Designing a minibinder against ribosomal protein L22e

A phenylalanine in a loop of eukaryotic ribosomal protein L22e lies within the site studied here, with other nonpolar side chains nearby and charged and polar ones around them. The binder is an 86-residue helical miniprotein. All complexes described here are computer models, and every outcome is a prediction drawn from them, not a measurement.

Target sequence: MSKPAAKPATKAGAKPAAGKGGKNAPKHKFIIDYARPVSDQIFDTAAFEKFLHDHIKVDGKEGNLGDKVKIHKNDQRLTLTSQIPFSKRYLKYLTKKFLKKSTLRDFIRVVASSKDTYELRFFNLSTGDEEEE

Starting binder sequence: GYTREQREALFRLGLRRFREAMRIADETARRADPELYRAVMRLRRLARRYEGYLREAFENQDDITLYIDVNVMAVMLRMARELAAQ

A model of the two together, with the target as the first chain:
């Protein structure tokens, strides 16, 4: 990409040859859907991204993700991809830790909404916590 | 960071939202059937907990937490109004 200068660029298709890499394809992909608390302005997405970056351990060290774990976010969700073993449960653990640090844990639950996705949901007043197991 | 005036204004807004949520909840509780009454009591407990967090954030000059907890109070107020509409 360029500023125009940068190219537009025809061979802008840099290359799929590099990008095809089956050997470098992410082995795991997980999503945190935080659209609801973000819309109510109670969830700081930049702080959450930084927290995950700083607390995910790779080769026993925190804060050094390298090319092995990648994090992308927008205002609706955070996507984490990993080349190394990385469990959905580990992401849930870190998410709960962030919520506790941010005083939101008592109000927001981390709920599996699909195989690869957690959703941040508000505590359900009508049914109570008993039904969220 | 927030100025002292900004921090105090946010704190007052959070307390206004809390007090209004509690007023609505108390009015709703007086007429509630058992299921609605339980939901209202859960709301009251949760809102009181976040009033505590709001005061702590204010006293500690924790502006990020203060901003978040003020907005949590807006959510509590909305929930109180939703319960009151039942």
């Amino acid at each position: 990409m360029s500023k125009p200068a940068a190219k537009p660029a025809t061979k802008a298709g840099a290359k799929p040859a590099a990008g095809k890499g089956g050997k470098n394809a992410p082995k795991h992909k997980f999503i945190i859907d935080y659209a609801r608390p973000v819309s109510d302005q109670i969830f700081d997405t930049a702080a959450f991204e930084k927290f995950l970056h700083d607390h995910i351990k790779v080769d026993g060290k925190e804060g050094n993700l390298g090319d092995k774990v990648k994090i992308h976010k927008n205002d609706q969700r955070l996507t984490l991809t990993s080349q190394i073993p990385f469990s959905k449960r580990y992401l849930k653990y870190l998410t709960k830790k962030f919520l506790k640090k941010s005083t939101l844990r008592d109000f927001i639950r981390v709920v599996a909404s699909s195989k690869d996705t957690y959703e941040l949901r508000f505590f359900n007043l009508s049914t109570g916590d008993e039904e969220e197991e | 960071g927030y100025t002292r005036e900004q921090r105090e204004a946010l704190f007052r807004l959070g307390l206004r939202r809390f007090r209004e949520a509690m007023r609505i909840a108390d009015e709703t509780a007086r007429r509630a059937d058992p299921e609605l009454y339980r939901a209202v009591m859960r709301l009251r407990r949760l809102a009181r907990r976040y009033e505590g967090y709001l005061r702590e954030a204010f006293e500690n000059q924790d502006d990020i937490t203060l901003y978040i907890d003020v907005n949590v109070m807006a959510v509590m107020l909305r929930m109180a109004r939703e319960l009151a509409a039942q």

That phenylalanine is the target's F107. In the starting model, binder helix 2 lies along target T103, D106, F107, F123 and L125, while helix 3 meets target D40, Q41, I42, F107, F122 and L125. Each step mutates the current lead, the best design so far, and is judged against it.

Step 1. N71D alters a helix 3 asparagine that rests against target Q41 and hydrogen-bonds to its backbone. The variant is expected to be a much weaker binder and is set aside. It cannot be placed reliably on the target, so its contacts are unknown. Aspartate keeps the shape of asparagine but cannot donate a hydrogen bond, and its charge may be unwelcome near target D40.

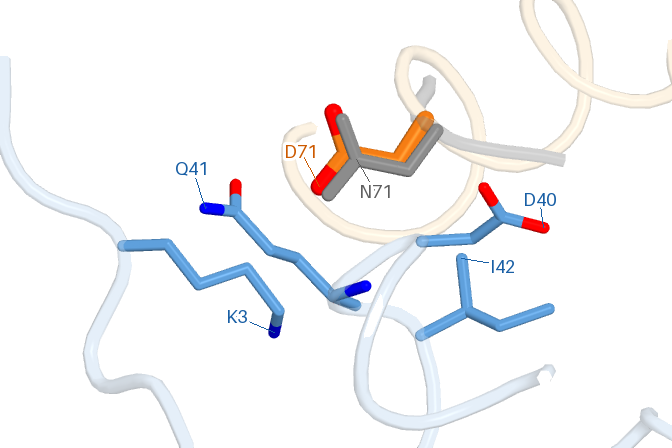
Binder mutation N71D beside target D40, Q41 and I42, with the old side chain gray, the new one orange and target residues blue. These views use one predicted model apiece and draw its polar contacts as dashes; the text counts only contacts that most of the models share.

Step 2. R49Y replaces a helix 2 arginine that forms a salt bridge with target D106, and Y67F removes the helix 3 hydroxyl that hydrogen-bonds to target Q41. The pair is predicted to bind worse, and the lead is unchanged. Both new rings still touch the same partners, but without those polar bonds. The lost salt bridge is a plausible cost, though this step cannot separate the mutations.

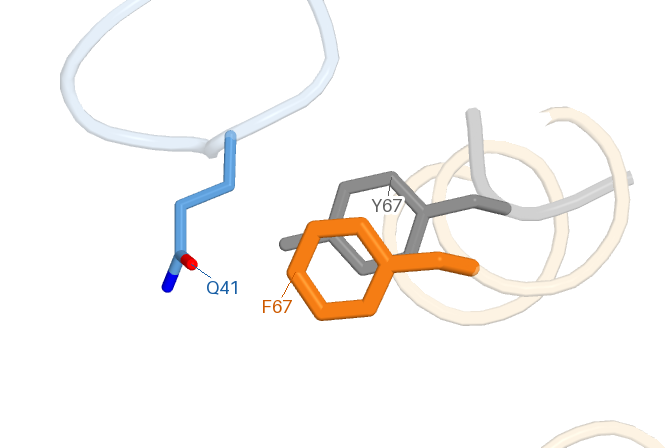
Binder mutation Y67F next to target Q41.

Step 3. Y53E changes a helix 2 tyrosine that lies against target T103 and hydrogen-bonds to D106, while Y67Q replaces the tyrosine bonded to target Q41. Together they are expected to reduce affinity, and neither is kept. E53 hydrogen-bonds to target T103, but Q67 finds no lasting partner and binder I68 leaves target I42. The new bond apparently cannot make up for the lost aromatic surface.

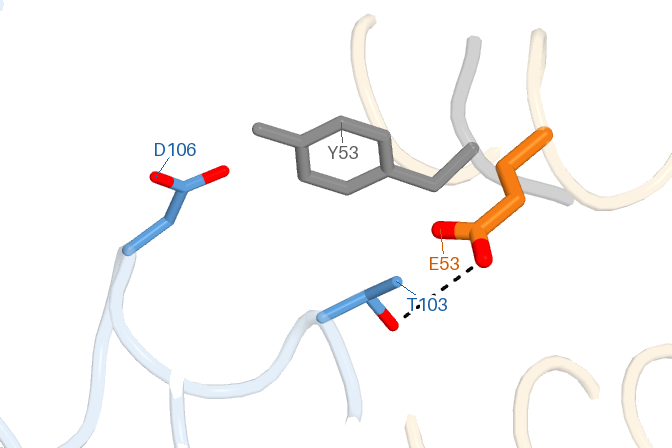
Binder mutation Y53E with target T103 and D106.

Step 4. Y50Q replaces a helix 2 tyrosine that touches target T103, D106 and F107 and hydrogen-bonds to the T103 backbone. With it comes E59R, at a position with no regular target contact. This design is predicted to bind better and becomes the current lead. The binder shifts on the target, Q50 touches only F107, and R59 stays clear of the interface. Binder R42 loses its bond to the target S126 backbone, and Y53 its bond to D106. These contacts do not explain the gain, although a slimmer residue 50 may let the helices settle more comfortably.

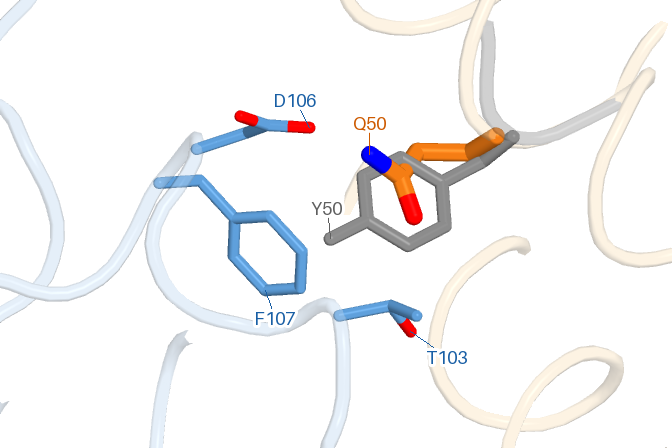
Binder mutation Y50Q near target T103, D106 and F107, with the old binder superimposed on the new pose.

Step 5. Y67F returns, this time alone, again removing the hydrogen bond to target Q41. The result is expected to be a stronger binder, so F67 joins Q50 and R59 in the lead. The ring now packs against target Q41, suggesting that its surface matters more than the hydroxyl. This also casts suspicion on R49Y in step 2, although the background design has since changed.

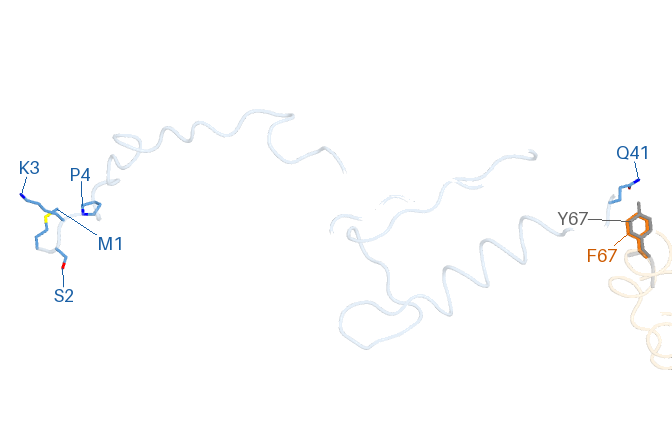
Binder mutation Y67F with target Q41 and the target's N-terminal residues M1 to P4.

Step 6. L46A shortens a helix 2 leucine that touches target D106, and V75A shortens a helix 3 valine that contacts target D40, I42 and F122. A large drop in affinity is predicted, and the lead stands. The model yields no dependable arrangement of the complex. Trimming both helices probably leaves gaps in the middle of the interface, but the share of each mutation is unknown.

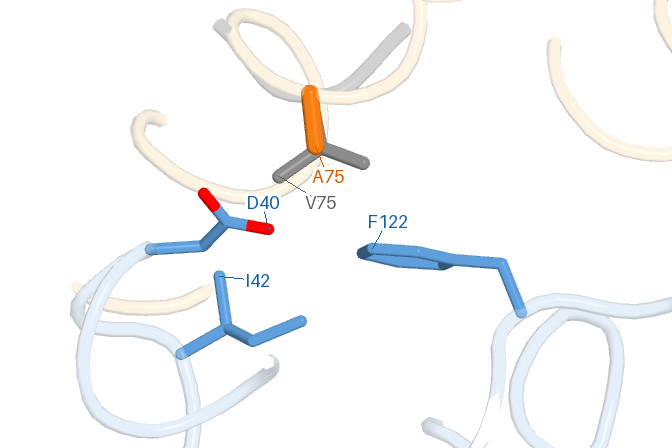
Binder mutation V75A among target D40, I42 and F122.

Step 7. E35H changes a helix 2 glutamate that makes no consistent target contact, and Q50E puts a charge on the side chain touching target F107. The variant is predicted to bind worse and is dropped. H35 gains a hydrogen bond to the target S126 backbone, while E50 disengages. A carboxylate may fit poorly between the target's aromatic F107 and acidic D106.

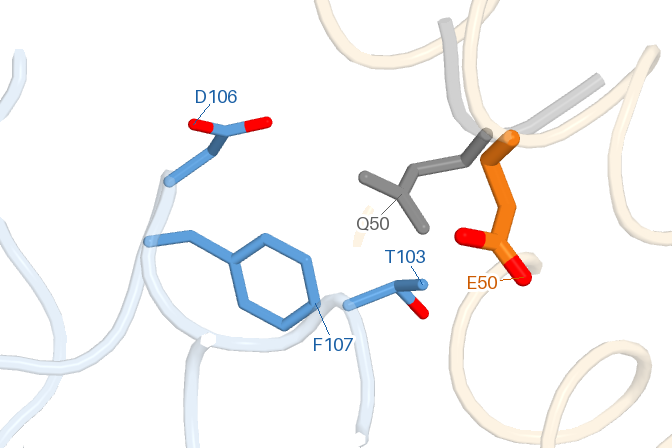
Binder mutation Q50E near target T103, D106 and F107.

Step 8. T65L and D69N both lie in helix 3, where T65 has no settled target contact and D69 only grazes target T103. The pair is expected to enhance affinity, and both enter the lead. L65 packs against target S102 and T103, and N69 hydrogen-bonds to T103. Elsewhere, binder R42 gains bonds to the backbone of target L125 and S126, while Q50 leaves target F107 and V75 leaves target I42. Added nonpolar surface and a neutral amide probably suit this uncharged patch, though neither can be credited alone.

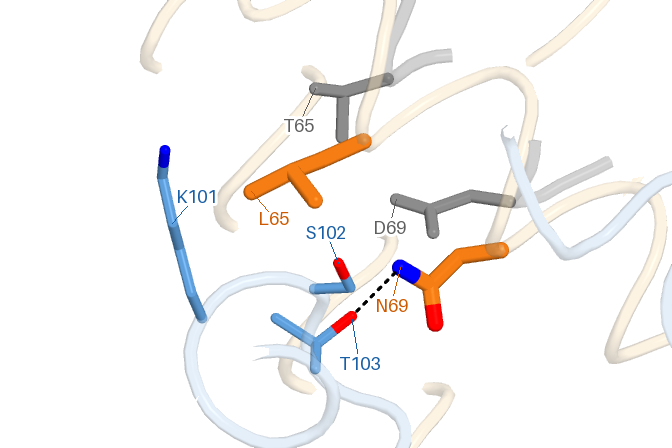
Binder mutations T65L and D69N beside target K101, S102 and T103.

Step 9. L43R replaces a helix 2 leucine that sits against target L125. The mutation is expected to reduce affinity and is not retained. R43 still reaches target L125, but binder A39 and R42 lose their hold on it, including the backbone hydrogen bond from R42. A long, charged side chain seems to disturb the nonpolar cradle around this target leucine.

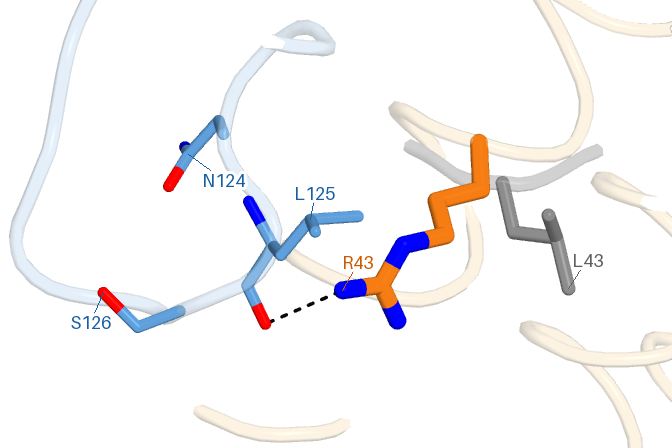
Binder mutation L43R with target N124, L125 and S126.

Step 10. V75I enlarges the valine that now contacts target D40, F107 and F122. R78H, also in helix 3, replaces an arginine that forms a salt bridge with target D40 despite lying near target R36. The variant is predicted to bind far worse, leaving the lead in place. I75 keeps its partners and adds target I42, but H78 has no stable contact, and binder V72 and L83 release target F107 and L125, respectively. Loss of the salt bridge, crowding by isoleucine, or both could be responsible.

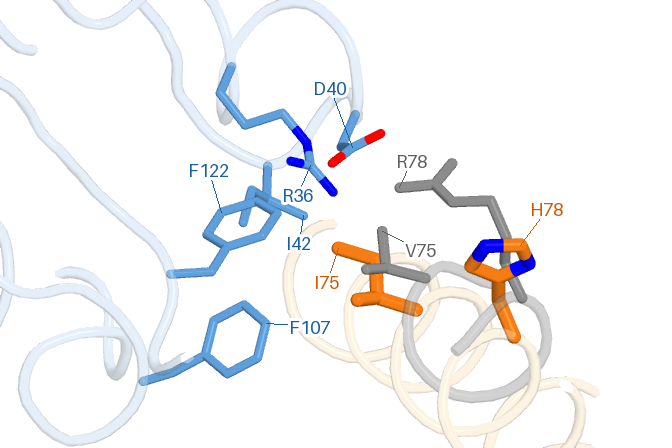
Binder mutations V75I and R78H with target R36, D40, I42, F107 and F122.

Step 11. R42Y replaces a helix 2 arginine that lies along target F123, L125 and G128 and hydrogen-bonds to the backbone of L125 and S126. L43I reshapes its neighbor, which touches target L125. This combination is expected to be a much weaker binder and is discarded. Y42 retains only target F123, while I43 touches both F123 and L125. A rigid ring probably cannot reproduce the way arginine reaches the loop's backbone.

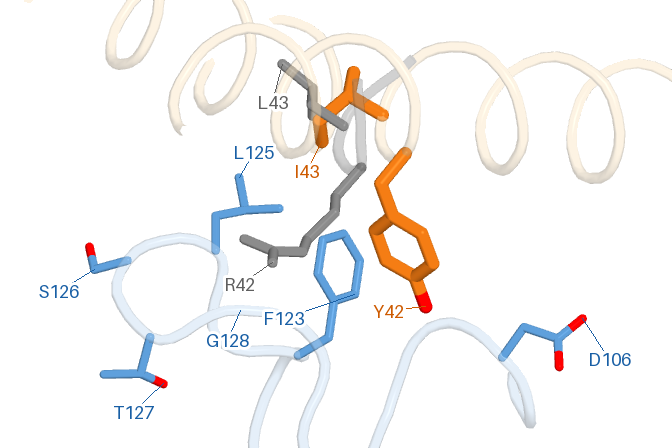
Binder mutations R42Y and L43I near target D106, F123 and L125 to G128.

Step 12. R78F replaces the partner of target D40, and M79K replaces a helix 3 methionine nestled among target F107, F122 and L125. Predicted affinity falls sharply, so the lead is unchanged. F78 makes no lasting contact, and K79 keeps only target L125. The pair inverts the local chemistry, offering a ring to an acid and a charge to a nonpolar cluster, and either mismatch could be costly.

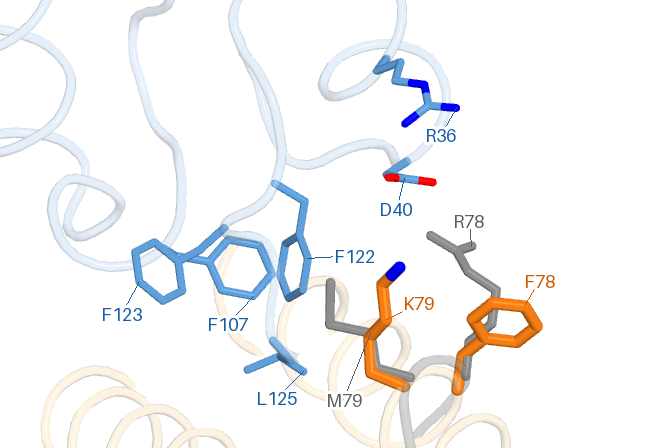
Binder mutations R78F and M79K with target R36, D40, F107, F122, F123 and L125.

Step 13. Q50M replaces the glutamine that in the current lead hydrogen-bonds to the target T103 backbone. M76K changes a helix 3 methionine resting on target F107. The design is predicted to bind much worse and is not pursued. Its position on the target is uncertain, so any explanation is tentative. Methionine cannot supply the amide's hydrogen bond, and burying lysine against F107 would probably be expensive.

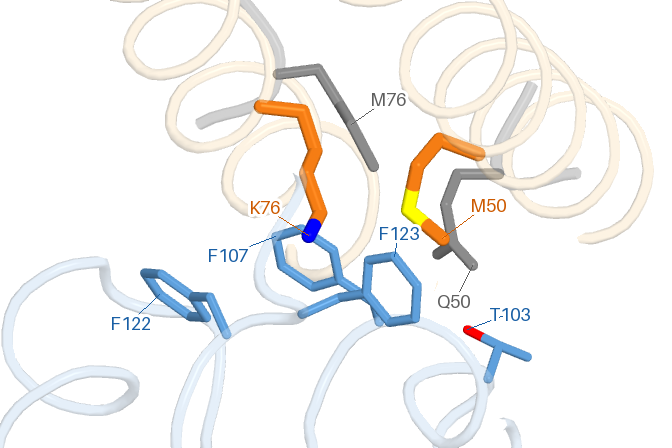
Binder mutations Q50M and M76K, superimposed on the earlier design's pose, with target T103, F107, F122 and F123.

Step 14. Y53F removes the hydroxyl from the helix 2 tyrosine lying against target T103. Affinity is expected to stay about the same, and the lead keeps Y53. F53 preserves the T103 contact, and binder L46 picks up target F107. The hydroxyl had already lost its bond to target D106 in step 4, which may be why it is dispensable.

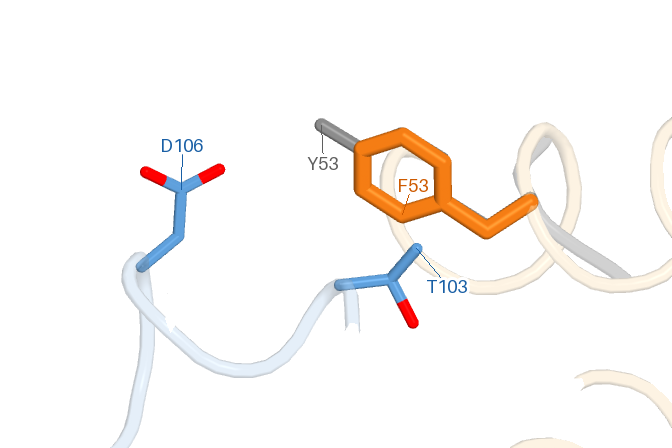
Binder mutation Y53F beside target T103 and D106.

Step 15. R42L replaces the arginine bonded to the backbone of target L125 and S126, and L46N makes polar the leucine that touches target D106 and F123. The pair is expected to be a weaker binder, and neither mutation is adopted. L42 packs against target F123 and L125 without hydrogen bonds, and N46 keeps only F123. As in step 11, packing seems a poor substitute for the arginine's bonds, though the second mutation again clouds the comparison.

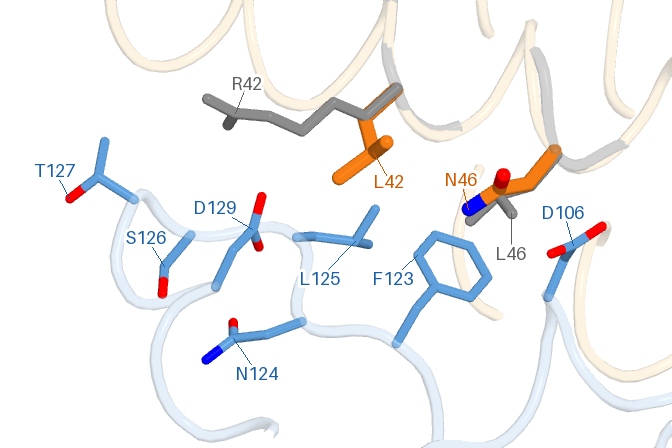
Binder mutations R42L and L46N near target D106, F123 to T127, and D129.

Step 16. L46F enlarges the leucine beside target D106 and F123, while M76S shortens the methionine on target F107. Together they are expected to reduce affinity greatly, and the lead holds. F46 keeps both partners and adds target L125, but S76 no longer reaches the target. Extra bulk on helix 2 apparently cannot replace the lost cover over F107, and may itself crowd the interface.

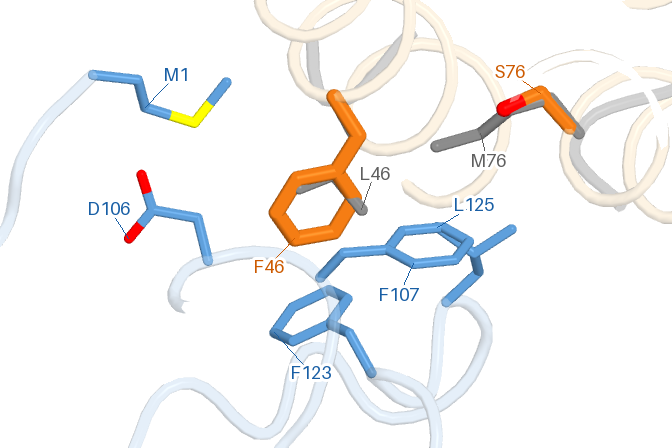
Binder mutations L46F and M76S with target M1, D106, F107, F123 and L125.

Step 17. N71Y replaces the asparagine bonded to the target Q41 backbone, and V72R replaces a helix 3 valine that touches target I42 and F107. The variant is predicted to bind far worse and is set aside. No trustworthy pose emerges. Both side chains may be too large for their places, and arginine would bring a charge between nonpolar target residues.

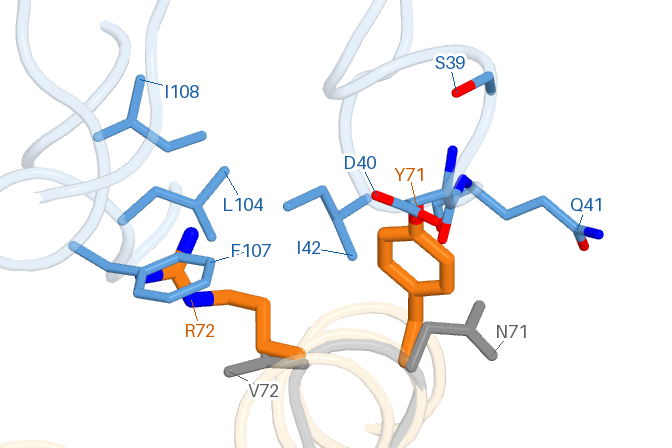
Binder mutations N71Y and V72R, superimposed on the earlier design's pose, with target S39 to I42, L104, F107 and I108.

The best design overall is the lead from step 8, which carries Y50Q, E59R, T65L, Y67F and D69N. It is predicted to bind far better than the starting design, and its interface is modeled with confidence.

Final binder sequence: GYTREQREALFRLGLRRFREAMRIADETARRADPELYRAVMRLRRLARRQEGYLREAFRNQDDILLFINVNVMAVMLRMARELAAQ

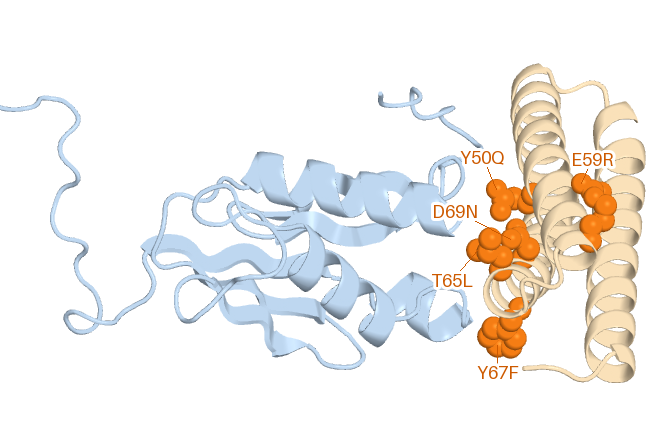
The final complex, with the target pale blue, the binder pale orange and side chains that differ from the start as orange spheres.

For this target, the predictions favor a nonpolar center of moderately sized side chains. Binder V72, V75, M76 and M79 cover target F107, with V75 and M79 also reaching F122. Binder L46 meets target F123, I68 meets I42 and L104, and A39, L43 and L83 help enclose L125.

Around that center, the favored design has arginines at binder position 42 for the backbone of target L125 and S126, at 49 for target D106, and at 78 for target D40. It places neutral amides at 50 and 69 for target T103, and at 71 for the target Q41 backbone. Phenylalanine at 67, leucine at 65 and either tyrosine or phenylalanine at 53 supply packing at the edge.

The predictions disfavor charge at binder positions 43, 50, 71, 72, 76 and 79, shrinking the central side chains, and giving up the interface arginines. Of these warnings, only L43R and N71D were tested alone, so the rest remain inferences from paired mutations.